# A Minibinder for a Papain-Family Peptidase Domain

The target is a peptidase C1A papain C-terminal domain-containing protein from Protostomia.

Target sequence: MITADVREGTYVKQPYGLICFQGQEIEMLKLLAQHGPIAVAVDATTWHNYIGGIIQFHCSSNINHAVQIVGYDLTGDVPYYIIRNSWGADFGDHGFIYIKYGENLCGLTVEVSHLNVTDYQ

Starting binder sequence: ESEFERADREKEELFAYLAERFGRGRAKRIMRPWLVADRRYLRNPTPETLAGIEDVLRAIRREYVN

Predicted complex (target, then binder):
Amino acid sequence: MITADVREGTYVKQPYGLICFQGQEIEMLKLLAQHGPIAVAVDATTWHNYIGGIIQFHCSSNINHAVQIVGYDLTGDVPYYIIRNSWGADFGDHGFIYIKYGENLCGLTVEVSHLNVTDYQ
Amino acid sequence: ESEFERADREKEELFAYLAERFGRGRAKRIMRPWLVADRRYLRNPTPETLAGIEDVLRAIRREYVN
């Protein structure tokens, strides 16, 4: 949540653009598959209790943390993003957290850093 | 609130209790059976695999919470 000291209403402006993929998460998967890891902003308020498994609910979208989506898994009944966090290897599953695809959980679709080659042009 | 959502909330409450009582490292080890049951449910979400999660949480509470 950005306060009156608003740093432009975002947590840190990305120099090459922020993209909202809300409602279009399939496009995020295409970006990830084509260009590798992407940086996203998330609401990590409840992550201190995360010990593994896939986050499927109870994750609000008051963005306060930046992480990288490094992969995804669509092979099971619950598709999910594979996310690398920066809280050390003891966090979650060896430093990773898994978040259900498709519902903008933790607000992860709202401020996506686009590292596309075209963005540096 | 779905049954899975309730089970997940109960898991969070149990972990918070264990972490306060035993420290986070030991609490994670105590909760490893929950992670196994959770993965089984995710691979095959049925009433039976959901009940597996609930059974594990109940067993952990029985051993570590009065």
């Amino acid at each position: 949540m950005i306060t009156a000291d608003v740093r432009e209403g975002t947590y840190v402006k990305q120099p090459y653009g922020l993209i909202c993929f809300q409602g279009q998460e399939i496009e995020m998967l295409k970006l990830l598959a084509q260009h590798g890891p992407i940086a996203v902003a998330v609401d990590a308020t409840t992550w201190h209790n995360y010990i593994g498994g896939i986050i499927q609910f109870h994750c609000s979208s008051n963005i306060n943390h930046a992480v990288q989506i490094v992969g995804y898994d669509l092979t099971g009944d619950v598709p999910y993003y594979i996310i690398r966090n920066s809280w050390g290897a003891d966090f979650g599953d060896h430093g990773f957290i898994y978040i259900k695809y498709g519902e903008n959980l933790c607000g992860l679709t709202v401020e996506v850093s686009h590292l596309n080659v075209t963005d540096y042009q | 609130e779905s049954e899975f959502e309730r089970a997940d909330r109960e898991k969070e409450e149990l972990f918070a209790y264990l972490a306060e009582r035993f420290g986070r490292g030991r609490a994670k080890r105590i909760m490893r059976p929950w992670l196994v049951a959770d993965r089984r449910y995710l691979r095959n979400p049925t009433p039976e695999t959901l009940a597996g999660i609930e059974d594990v949480l109940r067993a952990i509470r029985r051993e570590y919470v009065n």

All structures, and the effect of every sequence change, are computed rather than measured.

## The binder's loop and helices

The P45V variant, altered in the loop after the binder's second helix, is predicted to lose affinity for the target. Neither it nor the starting design settles into a reliable binding mode, so no contact explains the loss. The starting design remains the baseline, the best design so far, on which each new variant is built.

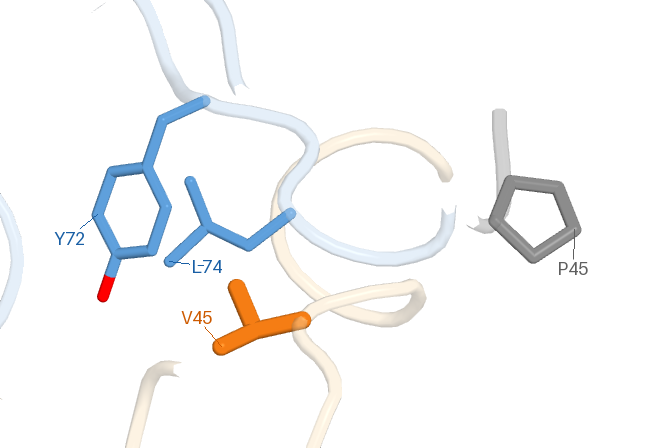
P45V near target Y72 and L74, with the old binder laid onto the new pose, the old side chain gray, the new one orange and target residues blue. The close-ups each come from a single predicted structure, whose polar contacts are dashed; the text goes by what most predictions agree on, which may be fewer bonds.

The A16S variant, built from the baseline by a change in the first helix, is predicted to bind neither more strongly nor more weakly. The binder's placement stays uncertain with the added hydroxyl, and A16 is kept.

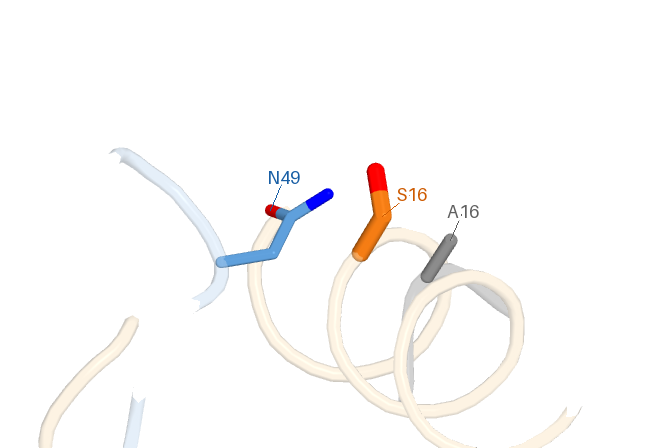
A16S near target N49.

Versus the baseline, the F15I variant, also in the first helix, is probably the stronger binder. A defined complex now emerges, with I15 resting against target N49 and I51. A compact, branched hydrocarbon may fit beside the target's isoleucine more easily than an aromatic ring does. This variant becomes the baseline.

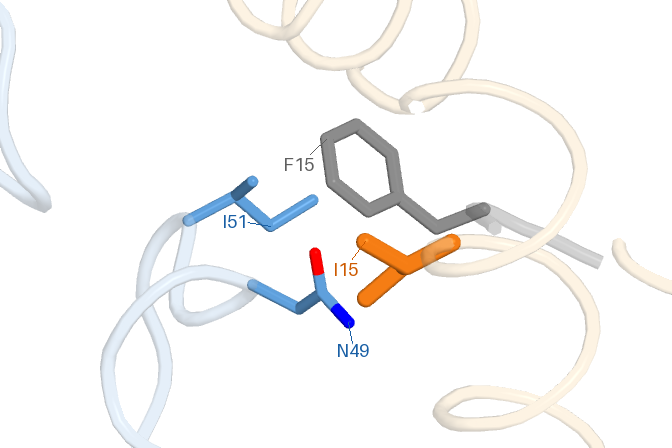
F15I with target N49 and I51.

One would expect the variant combining E5D in the first helix with R24Q and M31Q in the second to bind much more weakly than the baseline. Beforehand, E5 lies against target F57, R24 grazes target H48 and M31 packs against target I51. Afterward, the model cannot place the binder reliably. A shorter reach at position 5 or a polar amide beside target I51 could be responsible, but the effects cannot be separated. All three substitutions are dropped.

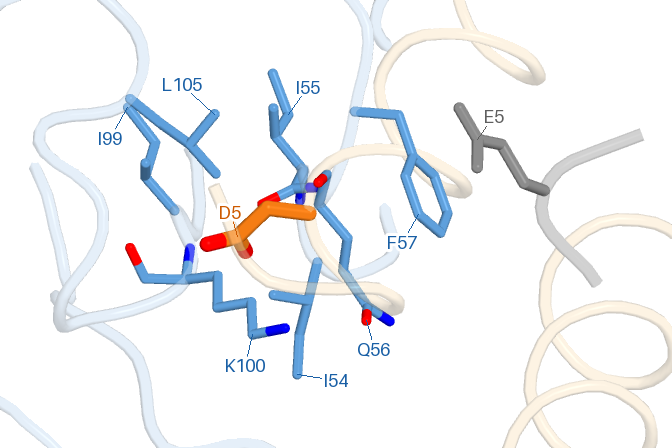
E5D near target I54, Q56 and F57, with the variant laid onto the earlier pose.

Following K11Y in the first helix, the complex is predicted to be far less stable. K11 has no persistent contact with the target, yet the tyrosine variant has no well-defined binding mode. The contacts do not explain this, and the lysine stays.

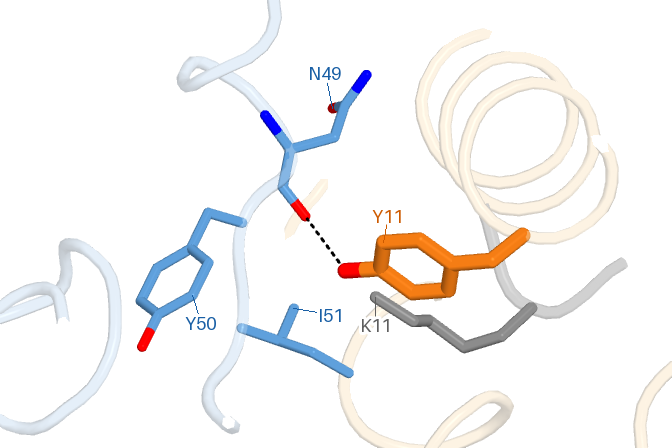
K11Y near target N49, Y50 and I51.

Think of P45V, now made in the I15 baseline, as a large predicted downgrade to binding. P45 only brushes target D77, and with valine the binder's position becomes uncertain. Proline restricts the backbone, so removing it may loosen a loop that has little else holding it to the target. P45 is retained.

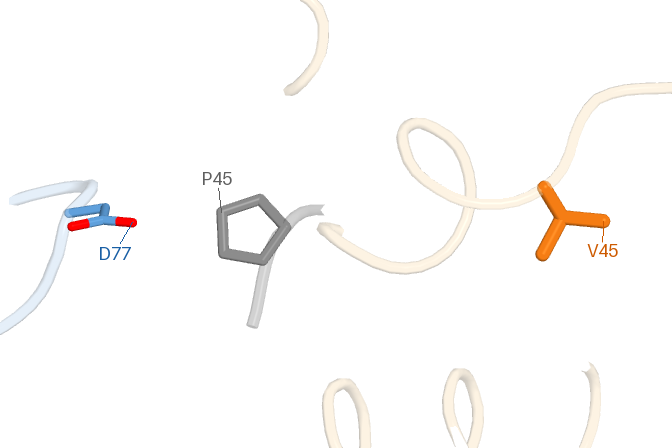
P45V near target D77, with the variant laid onto the earlier pose.

## Around target residues 48 to 58

The variant carrying F4M in the first helix and D38T and L42E in the second is predicted to gain affinity. M4 keeps the phenylalanine's contact with target F57 but gives up Q56. T38 skims target G53 alone, where aspartate also skimmed I54. L42 lay against target I54 and V78, whereas E42 packs against target G53 and I54, hydrogen-bonds to the I54 backbone and pairs its own backbone with that of V78. Binder D8 also comes to rest on target H58.

The new hydrogen bonds are a plausible source of the gain, although this comparison cannot credit any one substitution. All three enter the baseline.

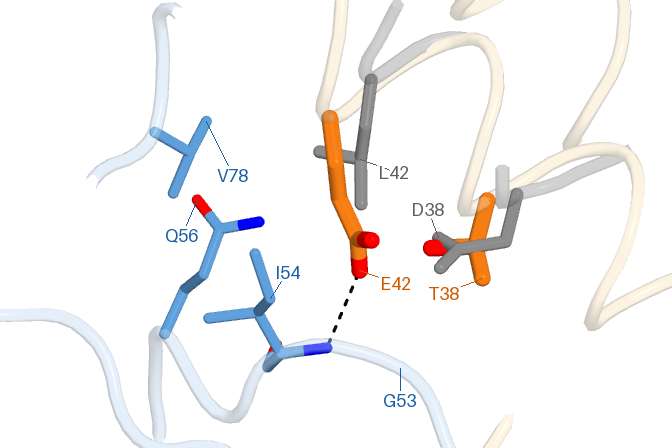
L42E and D38T with target G53, I54, Q56 and V78.

The L35M variant, built from this baseline, is predicted to be much the weaker binder. In the second helix, L35 covers target I51 and G52, while methionine reaches only I51. Glycine leaves the target's backbone open to close approach, and branched leucine may fill that space better than a flexible, unbranched chain. L35 is kept.

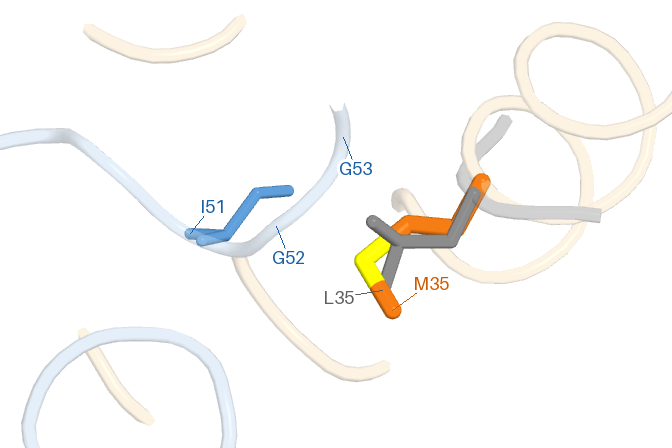
L35M with target I51, G52 and G53.

Versus the baseline, the E42A variant is probably a far weaker binder. Alanine keeps the backbone hydrogen bond with target V78 and packs against that residue, but it loses the packing on target G53 and I54 and the bond to the I54 backbone. Backbone pairing alone seems insufficient here, and E42 stays.

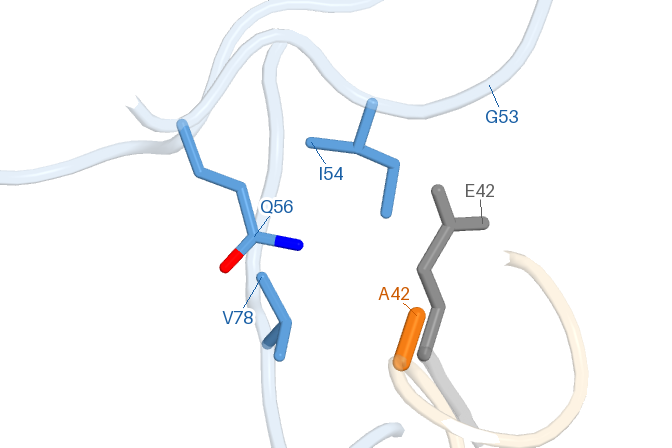
E42A with target G53, I54, Q56 and V78.

One would expect the A19E variant, changed in the first helix, to bind much more weakly than the baseline. A19 just reaches target N49. Glutamate touches target H48 and N49 lightly, and binder R24 gains a hydrogen bond to the backbone of target Y50. These added contacts do not account for the loss, though a carboxylate at the edge of the interface might shed water without finding a good partner. A19 remains.

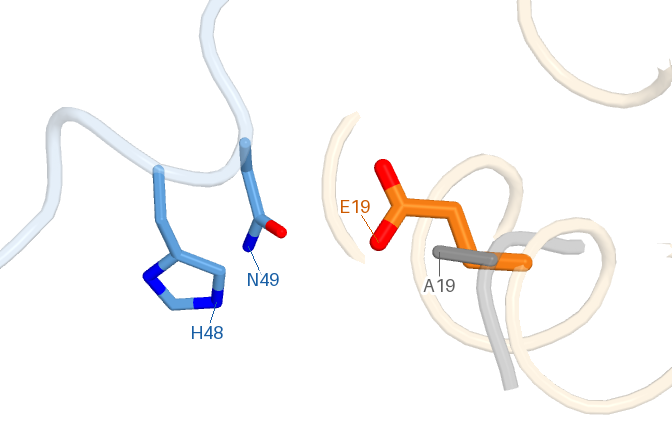
A19E with target H48 and N49.

## The second helix and loop beside target D77

Following P45V, this time in the baseline containing M4, T38 and E42, the complex is predicted to be far more stable. P45 already packs against target D77. V45 keeps that contact and adds a hydrogen bond to D77 from its own backbone. Binder E42 and R43 also form backbone-to-backbone bonds with D77, while binder D8 loses its packing against target H58.

Valine has the backbone NH that proline lacks. The same substitution was unfavorable in two earlier backgrounds, which suggests that this donor pays off only once the loop is held close to its partner. The variant becomes the baseline.

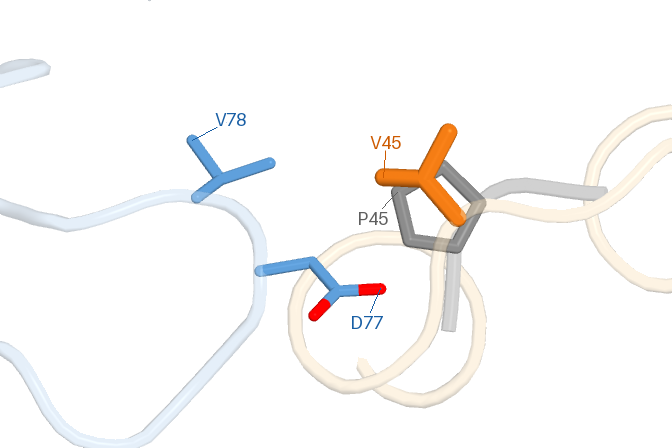
P45V with target D77 and V78.

Think of E42N as a neutral substitution for predicted binding. Asparagine gives up the contact with target G53 and the bond to the target I54 backbone, but forms a hydrogen bond to target Q56. It still packs against target I54 and V78 and pairs with the backbone of D77 and V78. One polar anchor apparently replaces another, with no need for a negative charge. The baseline keeps E42.

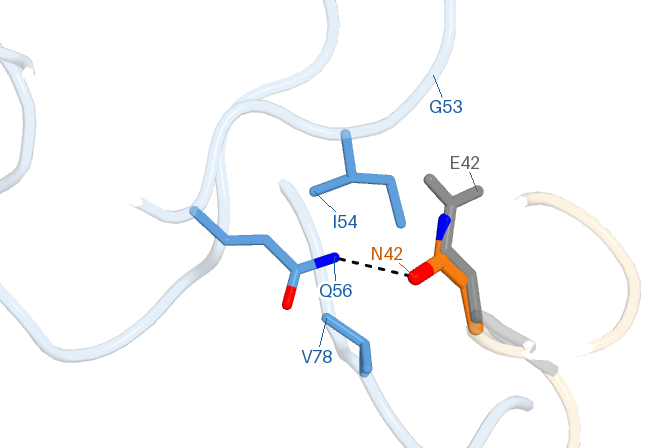
E42N with target G53, I54, Q56 and V78.

The E42D variant is predicted to keep the affinity of the baseline. Aspartate makes the same contacts as asparagine, including the hydrogen bond to target Q56 in place of the one to the I54 backbone. The length of the polar side chain thus seems to select its partner, whether or not it is charged. E42 again stays.

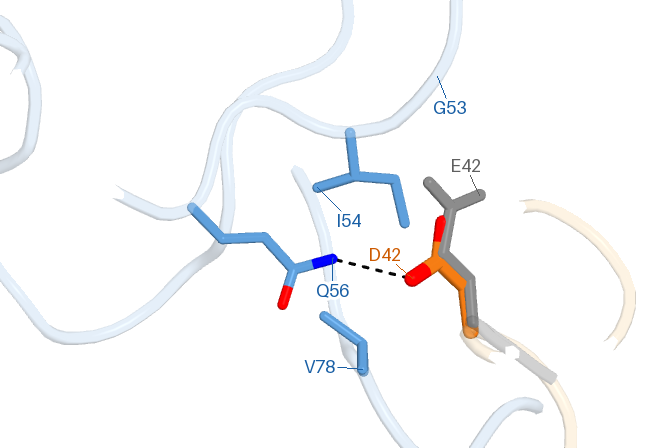
E42D with target G53, I54, Q56 and V78.

## Along both helices and the binder's C-terminus

The variant with D8I in the first helix and L35R and R43E in the second, built from the baseline, is predicted to be a far weaker binder. In the baseline, D8 lies against target F57 and hydrogen-bonds to H58, L35 covers target I51 and G52, and R43 bonds to target T75 and the D77 backbone. The variant has no dependable binding mode. Isoleucine cannot make the aspartate's hydrogen bond, and arginine brings charge to a nonpolar patch, but neither effect is isolated. None of the three is carried forward.

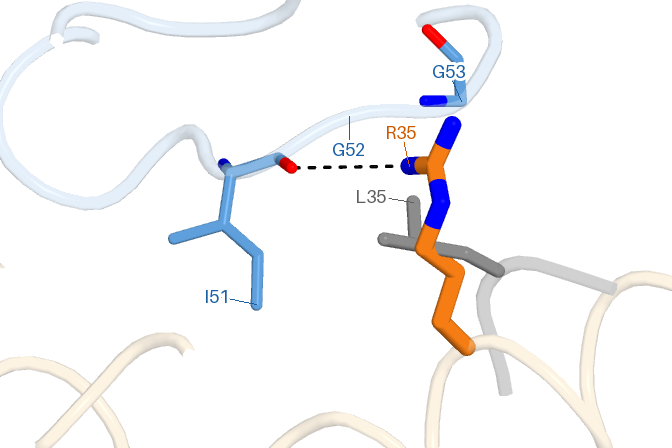
L35R with target I51, G52 and G53.

Versus the baseline, the N66Q variant is probably an equally good binder. Neither amide makes a lasting contact with the target from the binder's C-terminus, so the extra methylene has little to influence. N66 is retained.

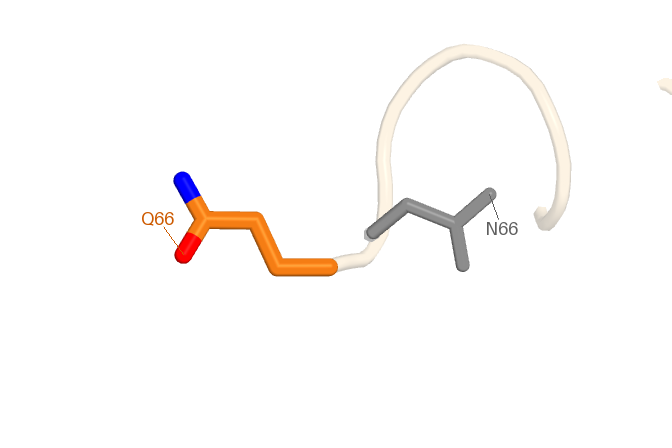
N66Q, with no target residue close enough to be drawn.

One would expect the variant combining R9N and I15S in the first helix with K28Y in the second to bind far more weakly than the baseline. R9 only grazes target H58, but I15 packs against target N49 and I51, and K28 lies across target I51 while bonding to the backbone of G92. With the substitutions, the binder has no clear placement. Disturbing two partners of target I51 at once is a plausible cause, though each substitution's share is unknown. The baseline stands.

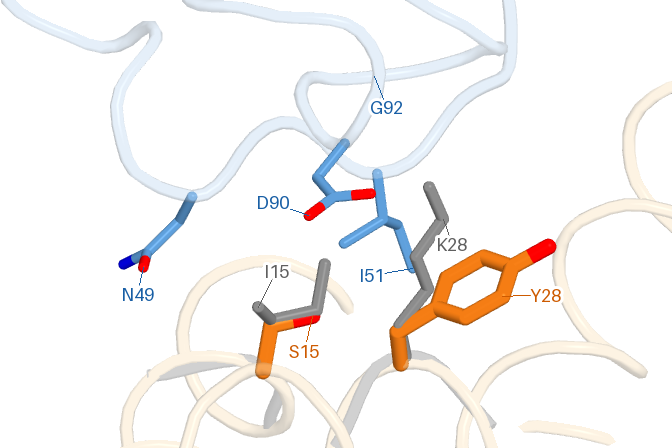
K28Y and I15S near target N49, I51, D90 and G92, with the variant laid onto the earlier pose.

Following R43E on its own, the complex is predicted to be about equally stable. Glutamate loses the hydrogen bond to target T75 and sits near the like-charged target D73, yet the backbone bond with target D77 survives. Position 43 seems to contribute mainly through its backbone. This points to D8I, L35R or the combination as the trouble in the earlier variant containing R43E. The baseline keeps R43.

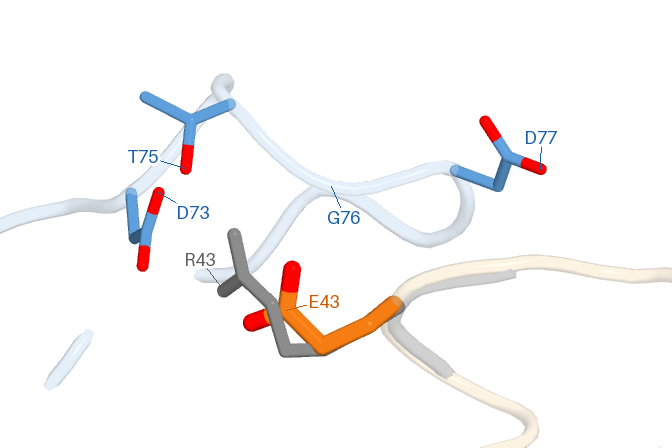
R43E with target D73, T75, G76 and D77.

Think of E42L, which restores the starting residue, as a large downgrade to predicted binding. The glutamate's packing and hydrogen bonds around target I54 and V78 give way to an ill-defined complex. Leucine did support a defined complex in an earlier background, but like alanine it offers no side-chain hydrogen bond, which glutamate, aspartate and asparagine can all supply. E42 is kept.

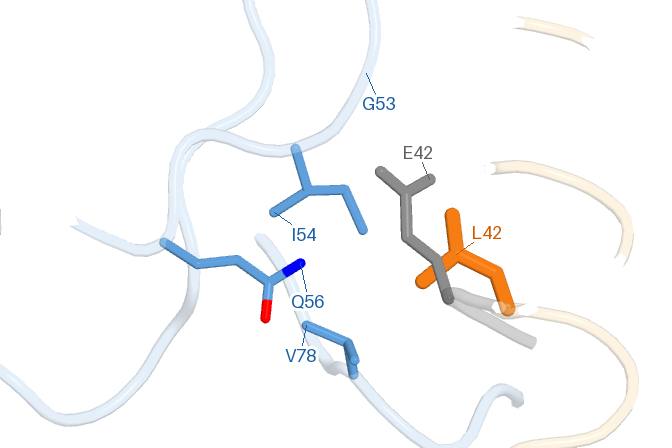
E42L near target G53, I54, Q56 and V78, with the variant laid onto the earlier pose.

## What the target asks of a binder

The best design carries F4M, F15I, D38T, L42E and P45V. It has a confidently modelled interface and is predicted to bind far better than the starting design.

Final binder sequence: ESEMERADREKEELIAYLAERFGRGRAKRIMRPWLVATRRYERNVTPETLAGIEDVLRAIRREYVN

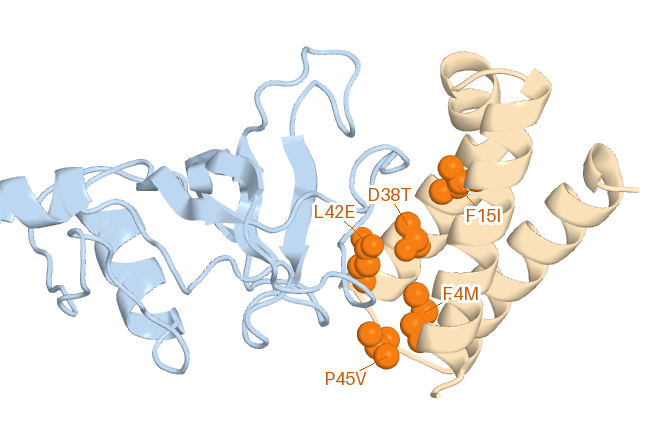
The final complex, with the target pale blue, the binder pale orange and side chains that differ from the start as orange spheres.

The predictions favor a nonpolar cluster around target I51, supplied by binder I15, M31, W34, L35 and the stem of K28. The fit appears exacting, with isoleucine preferred to phenylalanine at 15 and leucine to methionine at 35. Nearby, binder R24 and K28 hydrogen-bond to the backbone of target H48 and G92, respectively. Binder M4, E5 and D8 cover target F57, with D8 also bonding to H58, although none of these positions was varied alone.

Beside target D77 and V78, the predictions favor backbone hydrogen bonds from binder positions 42, 43 and 45. Position 42 needs a polar side chain, either glutamate reaching the target I54 backbone or aspartate or asparagine reaching target Q56. Valine is preferred to proline at 45, but only with the rest of the interface in place. Positions 43 and 66 tolerate the substitutions tried.

The predictions argue against alanine or leucine at binder position 42, tyrosine at 11, glutamate at 19 and, more tentatively, polar replacements for the hydrophobic residues around target I51.